# Mutating a minibinder against Clostridium RpoH

The binder covered a mostly helical stretch of the RNA polymerase sigma factor RpoH from Clostridium, where phenylalanine, leucine, alanine and isoleucine side chains formed a hydrophobic strip among polar and charged neighbours.

Target sequence: MKNMNETVERIKSYKETLADIKELDFKIQELDGGISRRNENSLGIRLSKSNVVYSEAEEMFERKNELLAQKLEKDIQIKRINNALSILEPEEREIIKNIYINRKRYYIIQDKLNLSYQRIKQLEKQAILKMVKYVLPSW

Starting minibinder, 66 residues: SPGFSIRALGEEVIATYLRLPEEHYEELYRLWMEYFRLVREGTPEARAALERLQERVRAFARRHLQ

The two are predicted to dock like this:
Amino acid sequence: MKNMNETVERIKSYKETLADIKELDFKIQELDGGISRRNENSLGIRLSKSNVVYSEAEEMFERKNELLAQKLEKDIQIKRINNALSILEPEEREIIKNIYINRKRYYIIQDKLNLSYQRIKQLEKQAILKMVKYVLPSW
Amino acid sequence: SPGFSIRALGEEVIATYLRLPEEHYEELYRLWMEYFRLVREGTPEARAALERLQERVRAFARRHLQ
């Protein structure tokens, strides 16, 4: 099912999405400091082209606005995955966290839970099926 | 309307986001995407819709911010 595949891809990207949020915060901080750095580096540069100055301020605001909205979207994706994890049985949650999020080998979770590879795969499938409607709700 | 500013509306949305409990993030995101769509459209009708969107953002903030 295409929704199952997309759900799996979002879960696998969990740590990347968290890193993207950190990068967005960094970019926003750079924008906030950009006017100061430009003014410091451009001492003696007159902004006699007034249209250029106003256009740059508008562009910086719109870029910041867009970055914050992108951050909100990624915050929502993380919230949905966390909520989907919260409705799983404990063994199911441990399997998804270890295999999909932390990219651990199956023998590690087999040993931790004292379960066969086949049972792990069964619980994995059941977990993903439960998570689909929370990770990809109807819009 | 001479009192309305697209920039000020964008600032209101950002200010709301920074204070908003995360359980309301999805509704705010939809309002924010509507903001971007209308700004990109750039017609007089889109500007009128942005003025109405401002009232929706303010009502949203009153409901969900202390």

The binder's first two helices lay against this strip, from target Phe61 past Leu68, Ala69 and Leu72 to Ile76. All structures and binding outcomes here were predicted, with no affinity measurements behind them. Each mutant was made from the incumbent, the best design so far, and its mutations were carried forward only if it beat that design.

## 1. Y17N and E26D

Together, Y17N and E26D were predicted to destabilize the complex severely. Binder Tyr17 had rested on target Leu68 and Leu72 and hydrogen-bonded to Asp75, while binder Glu26 had touched target Ile76 and formed a salt bridge with Arg80. The mutant could not be placed reliably, but either shorter side chain may have fallen short of its partners.

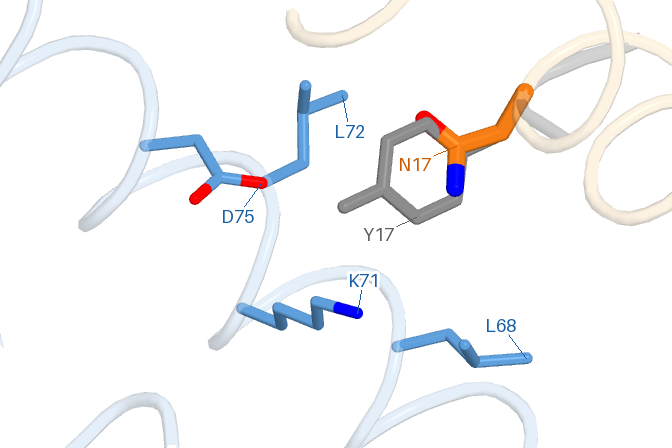
Y17N laid onto the earlier pose, with the old side chain gray, the new one orange, and target Leu68, Lys71, Leu72 and Asp75 blue. Dashes in these pictures mark polar contacts in a single prediction; the description keeps to bonds found in a majority of the models.

## 2. E22L and E26H

The mutant carrying E22L and E26H was far less likely to bind, by the model. The binder's two glutamates had faced target Lys79 and Arg80. Removing negative charge beside this basic patch was a plausible cause, though no dependable structure emerged to support it.

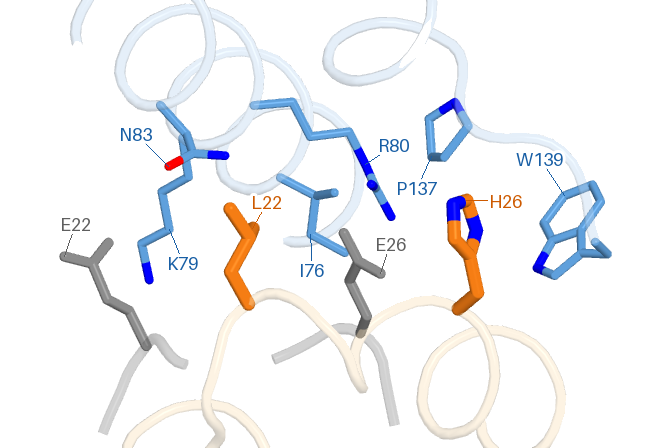
E22L and E26H, shown with target residues including Ile76, Lys79 and Arg80.

## 3. G10L

G10L sharply lowered the modelled likelihood of binding. Gly10, on the binder's first helix, had only grazed target Phe61 and Asn65. A glycine can let helices approach closely, so leucine may have been too bulky, although its placement remained uncertain.

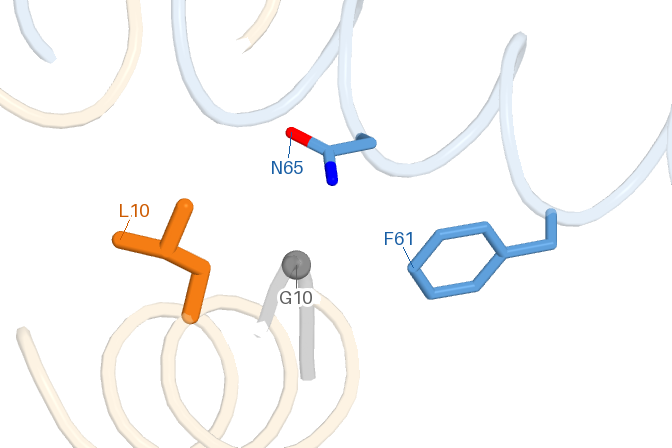
G10L overlaid on the earlier pose, beside target Phe61 and Asn65.

## 4. R7Q and Y17I

A large destabilization was predicted for R7Q with Y17I. Binder Arg7 had leaned on target Phe61, and binder Tyr17 had linked the target's leucines to Asp75. Isoleucine is hydrophobic but lacks tyrosine's reach and hydroxyl. That may have mattered, but the mutant had no clear binding mode and either mutation could have been responsible.

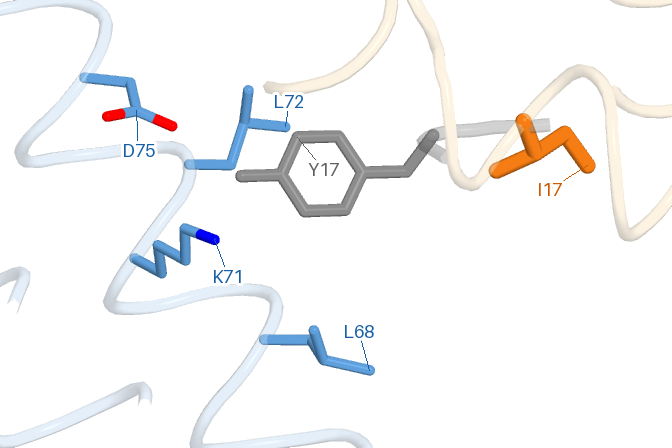
Y17I superimposed on the earlier pose, with target Leu68, Lys71, Leu72 and Asp75.

## 5. E11D and E22I

Combining E11D with E22I made binding much less likely in the model. Binder Glu11 had lain against target Phe61, and binder Glu22 against target Lys79. Aspartate offers a ring less hydrocarbon surface, and isoleucine offers a lysine no opposite charge. With the mutant's position unresolved, both explanations stayed tentative.

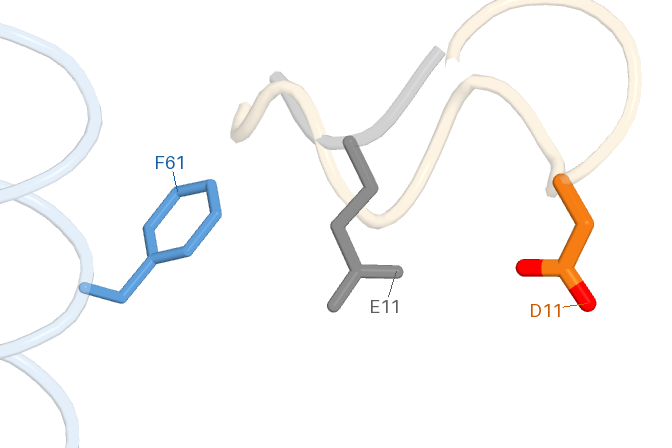
E11D mapped onto the earlier pose, next to target Phe61.

## 6. F36K

F36K was predicted to be strongly destabilizing. Phe36, on the binder's second helix, had covered target Asn65, Glu66 and Ala69. Lysine might have paired with that glutamate, yet no convincing complex formed, suggesting that a flexible, charged chain was a poor substitute for the flat ring.

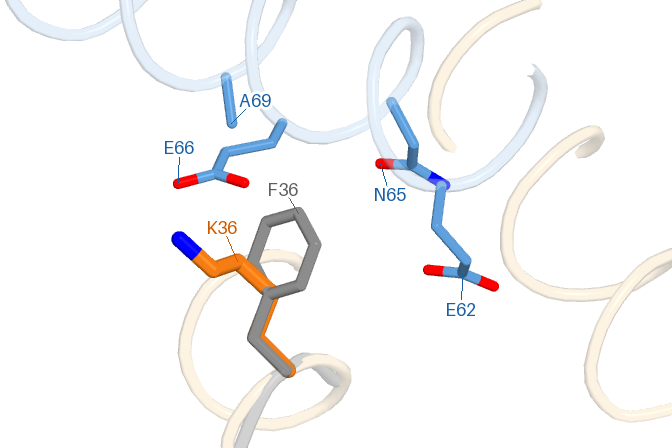
F36K laid onto the earlier pose, with target Glu62, Asn65, Glu66 and Ala69.

## 7. G10Q and E26K

With G10Q and E26K, the modelled chance of binding fell steeply. Glutamine added bulk where binder Gly10 had approached target Phe61 and Asn65, and lysine put a positive charge where binder Glu26 had paired with target Arg80. Crowding or repulsion could explain why the model found no trustworthy arrangement.

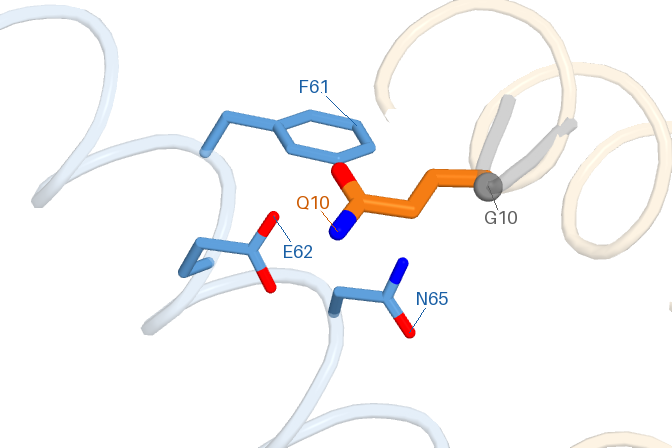
G10Q overlaid on the earlier pose, near target Phe61, Glu62 and Asn65.

## 8. E22K and E26D

E22K plus E26D greatly destabilized the predicted complex. One reversed the binder's charge beside target Lys79, and the other shortened the acid that had reached target Arg80. Both could have spoiled the match to this basic patch, though the new contacts could not be established.

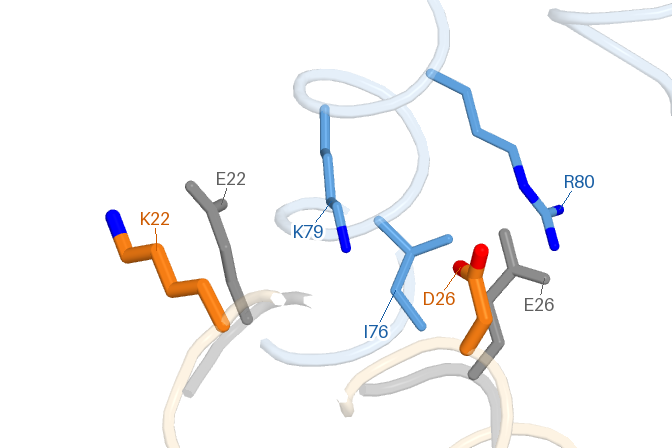
E22K and E26D, with target Ile76, Lys79 and Arg80.

## 9. F36Y

F36Y left the design far less likely to bind, by the model. Tyrosine only adds a hydroxyl to the ring that had covered target Asn65, Glu66 and Ala69, yet the binder no longer docked convincingly. Perhaps the hydroxyl lacked room, or would have been buried without a hydrogen-bond partner.

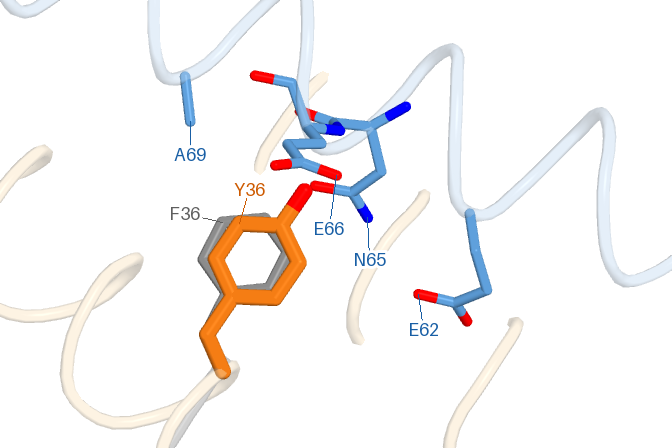
F36Y superimposed on the earlier pose, with target Glu62, Asn65, Glu66 and Ala69.

## 10. E26D and F36W

The model predicted a major loss of complex stability for E26D with F36W. Tryptophan may have been oversized for the surface around target Ala69, and aspartate too short for the bridge to target Arg80. No reliable geometry was available to test either idea.

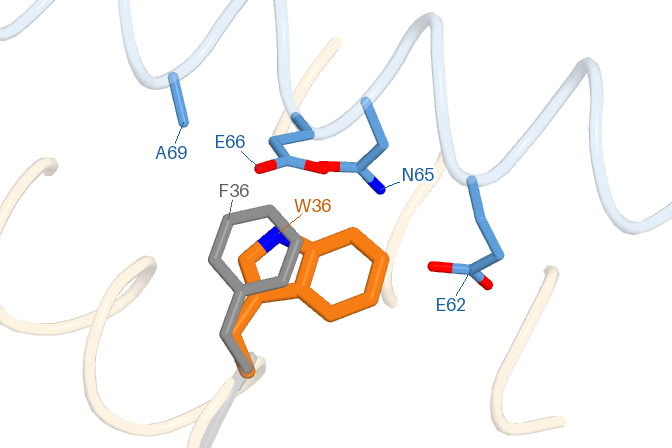
F36W mapped onto the earlier pose, with target Glu62, Asn65, Glu66 and Ala69.

## 11. Y25F and F36Y

Pairing Y25F with F36Y made predicted binding much less likely. Binder Tyr25 had contacted target Leu72, Asp75 and Ile76, while the mutant's contacts were uncertain. Because F36Y alone had already caused a large setback, this result said little about the hydroxyl of Tyr25.

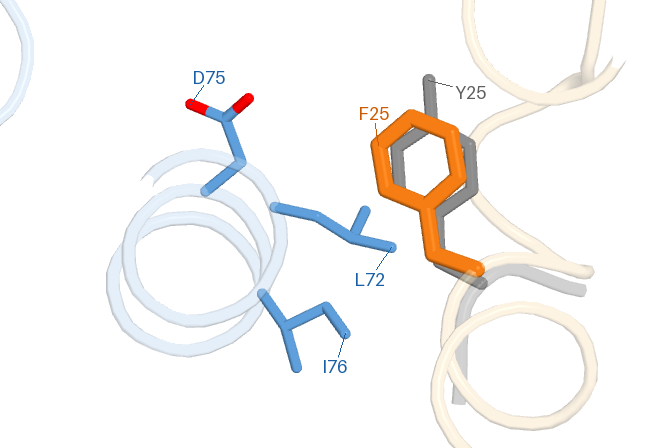
Y25F, with target Leu72, Asp75 and Ile76.

## 12. V39K

V39K was predicted to stabilize the complex, and this mutant replaced the starting design as the incumbent. Val39, on the binder's second helix, had made no lasting contact with the target, whereas lysine formed a salt bridge with target Glu62. Its length and positive charge probably let it reach this acidic edge while leaving the central packing intact.

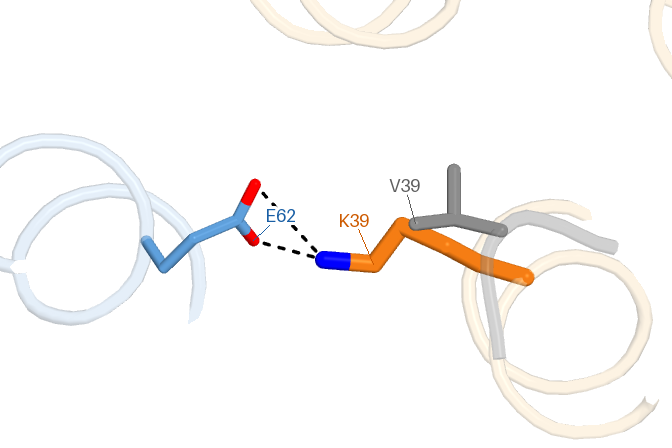
V39K, with target Glu62.

## 13. E22D

Added to the V39K incumbent, E22D was predicted to destabilize the complex heavily. Binder Glu22 only brushed target Lys79 in that incumbent, and aspartate kept the charge, yet the mutant could not be positioned with confidence. The contacts did not explain so large an effect.

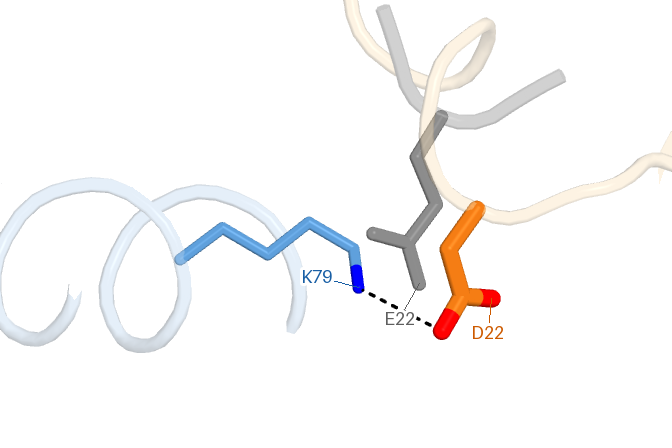
E22D, with target Lys79.

## 14. Y17V and F36I

The Y17V and F36I mutant was much less likely to bind, according to the model. It lost the binder's rings over target Leu68 and Leu72 and over target Ala69, along with the hydroxyl that had bonded to target Asp75. Smaller, branched side chains probably could not cover those surfaces, though no clear pose emerged.

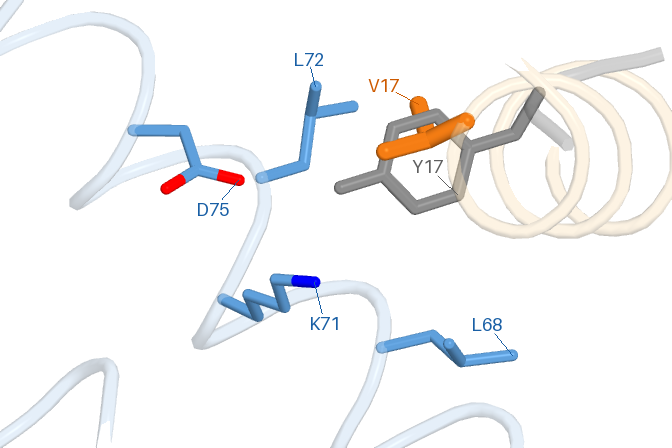
Y17V, with target Leu68, Lys71, Leu72 and Asp75.

## 15. Y25K

Y25K strongly destabilized the modelled complex. Binder Tyr25 had spanned target Leu72, Asp75 and Ile76, but lysine retained only Leu72 and formed no salt bridge with Asp75. Binder Leu28 also lost its contact with target Leu72, suggesting that the ring had supported neighbouring packing as well as its own.

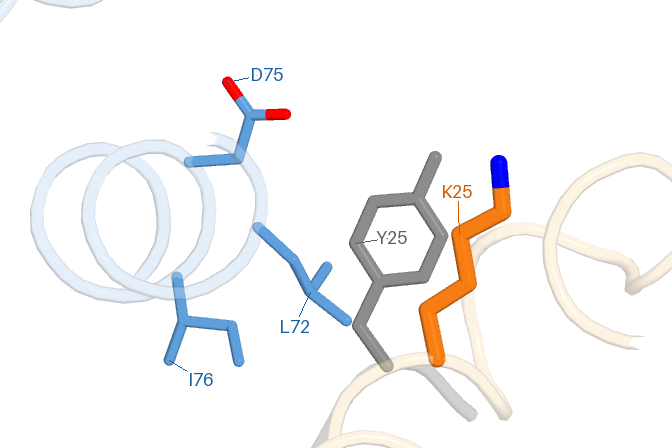
Y25K, with target Leu72, Asp75 and Ile76.

## 16. R7I

R7I made binding less likely, by the model. In the incumbent, binder Arg7 both lay against target Phe61 and formed a salt bridge with target Glu58. Isoleucine preserved the contact with the ring, so the missing charge pair was the likely cost.

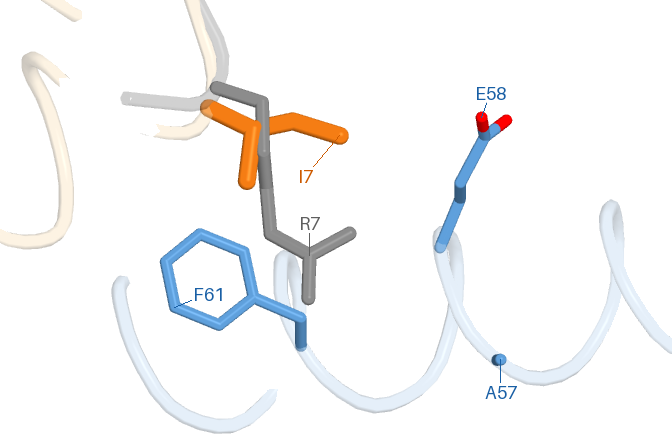
R7I, with target Ala57, Glu58 and Phe61.

## 17. V13F and E22D

Together, V13F and E22D were predicted to stabilize the complex, and both joined V39K in the incumbent. Neither valine nor phenylalanine at binder position 13 touched the target consistently, but binder Asp22 settled against target Lys79, which glutamate had only skimmed. Elsewhere, the backbone of binder Gly10 gained a hydrogen bond to target Asn65, and binder Glu26 added packing against target Arg80.

Since E22D alone had fared badly, Phe13 seemed to change the context, perhaps by adjusting how the binder's helices sat together. V13F was never tried alone, so whether Asp22 helped remained open.

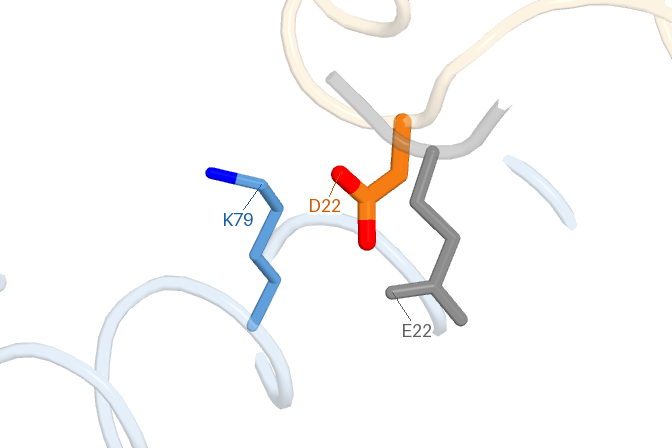
E22D, shown beside target Lys79.

## 18. Y25K and A46G

Y25K with A46G was far less likely to bind than the new incumbent, by the model. Lysine again kept only target Leu72. Binder Leu28 lost its packing against that leucine, as did binder Glu26 against target Arg80, although binder Tyr29 gained a hydrogen bond to target Glu73. Position 46, on the binder's third helix, had no stable target contact before or after. Glycine may have loosened that helix, but the earlier Y25K result suggested that losing the ring was enough.

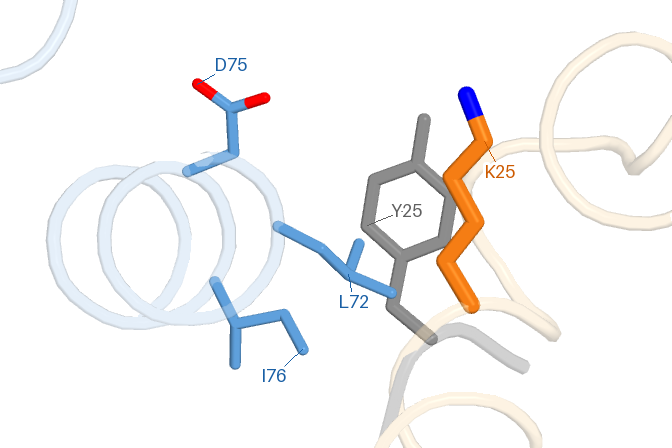
Y25K, shown beside target Leu72, Asp75 and Ile76.

## The final design and what the target wants

The best design was mutant 17, carrying V13F, E22D and V39K. By the model, it was far more likely to bind than the starting design.

Final sequence: SPGFSIRALGEEFIATYLRLPDEHYEELYRLWMEYFRLKREGTPEARAALERLQERVRAFARRHLQ

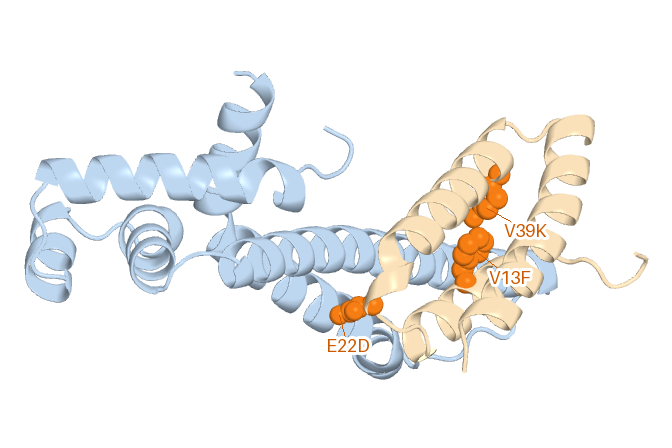
The whole final complex, with the target pale blue, the binder pale orange and the side chains that differ from the start as orange spheres.

The predictions favored broad hydrophobic and aromatic coverage of the target's strip: binder Tyr17 on target Leu68 and Leu72 with a hydrogen bond to Asp75, binder Tyr25 across target Leu72 and Ile76, and binder Phe36 over target Asn65 and Ala69. Binder Ile14, Leu28, Tyr29 and Trp32 completed this core, although they were never varied.

Around the core, the model favored complementary charges, with binder Arg7 and Lys39 facing target Glu58 and Glu62, and binder acids at 22 and 26 facing target Lys79 and Arg80. Aspartate at 22 was favored only alongside binder Phe13.

The clearest things to avoid in the binder were bulk at Gly10, lysine at 25 or 36, tyrosine at 36 and isoleucine in place of Arg7. Keeping Glu11, Tyr17 and Glu26 also looked prudent, though that evidence came only from double mutants.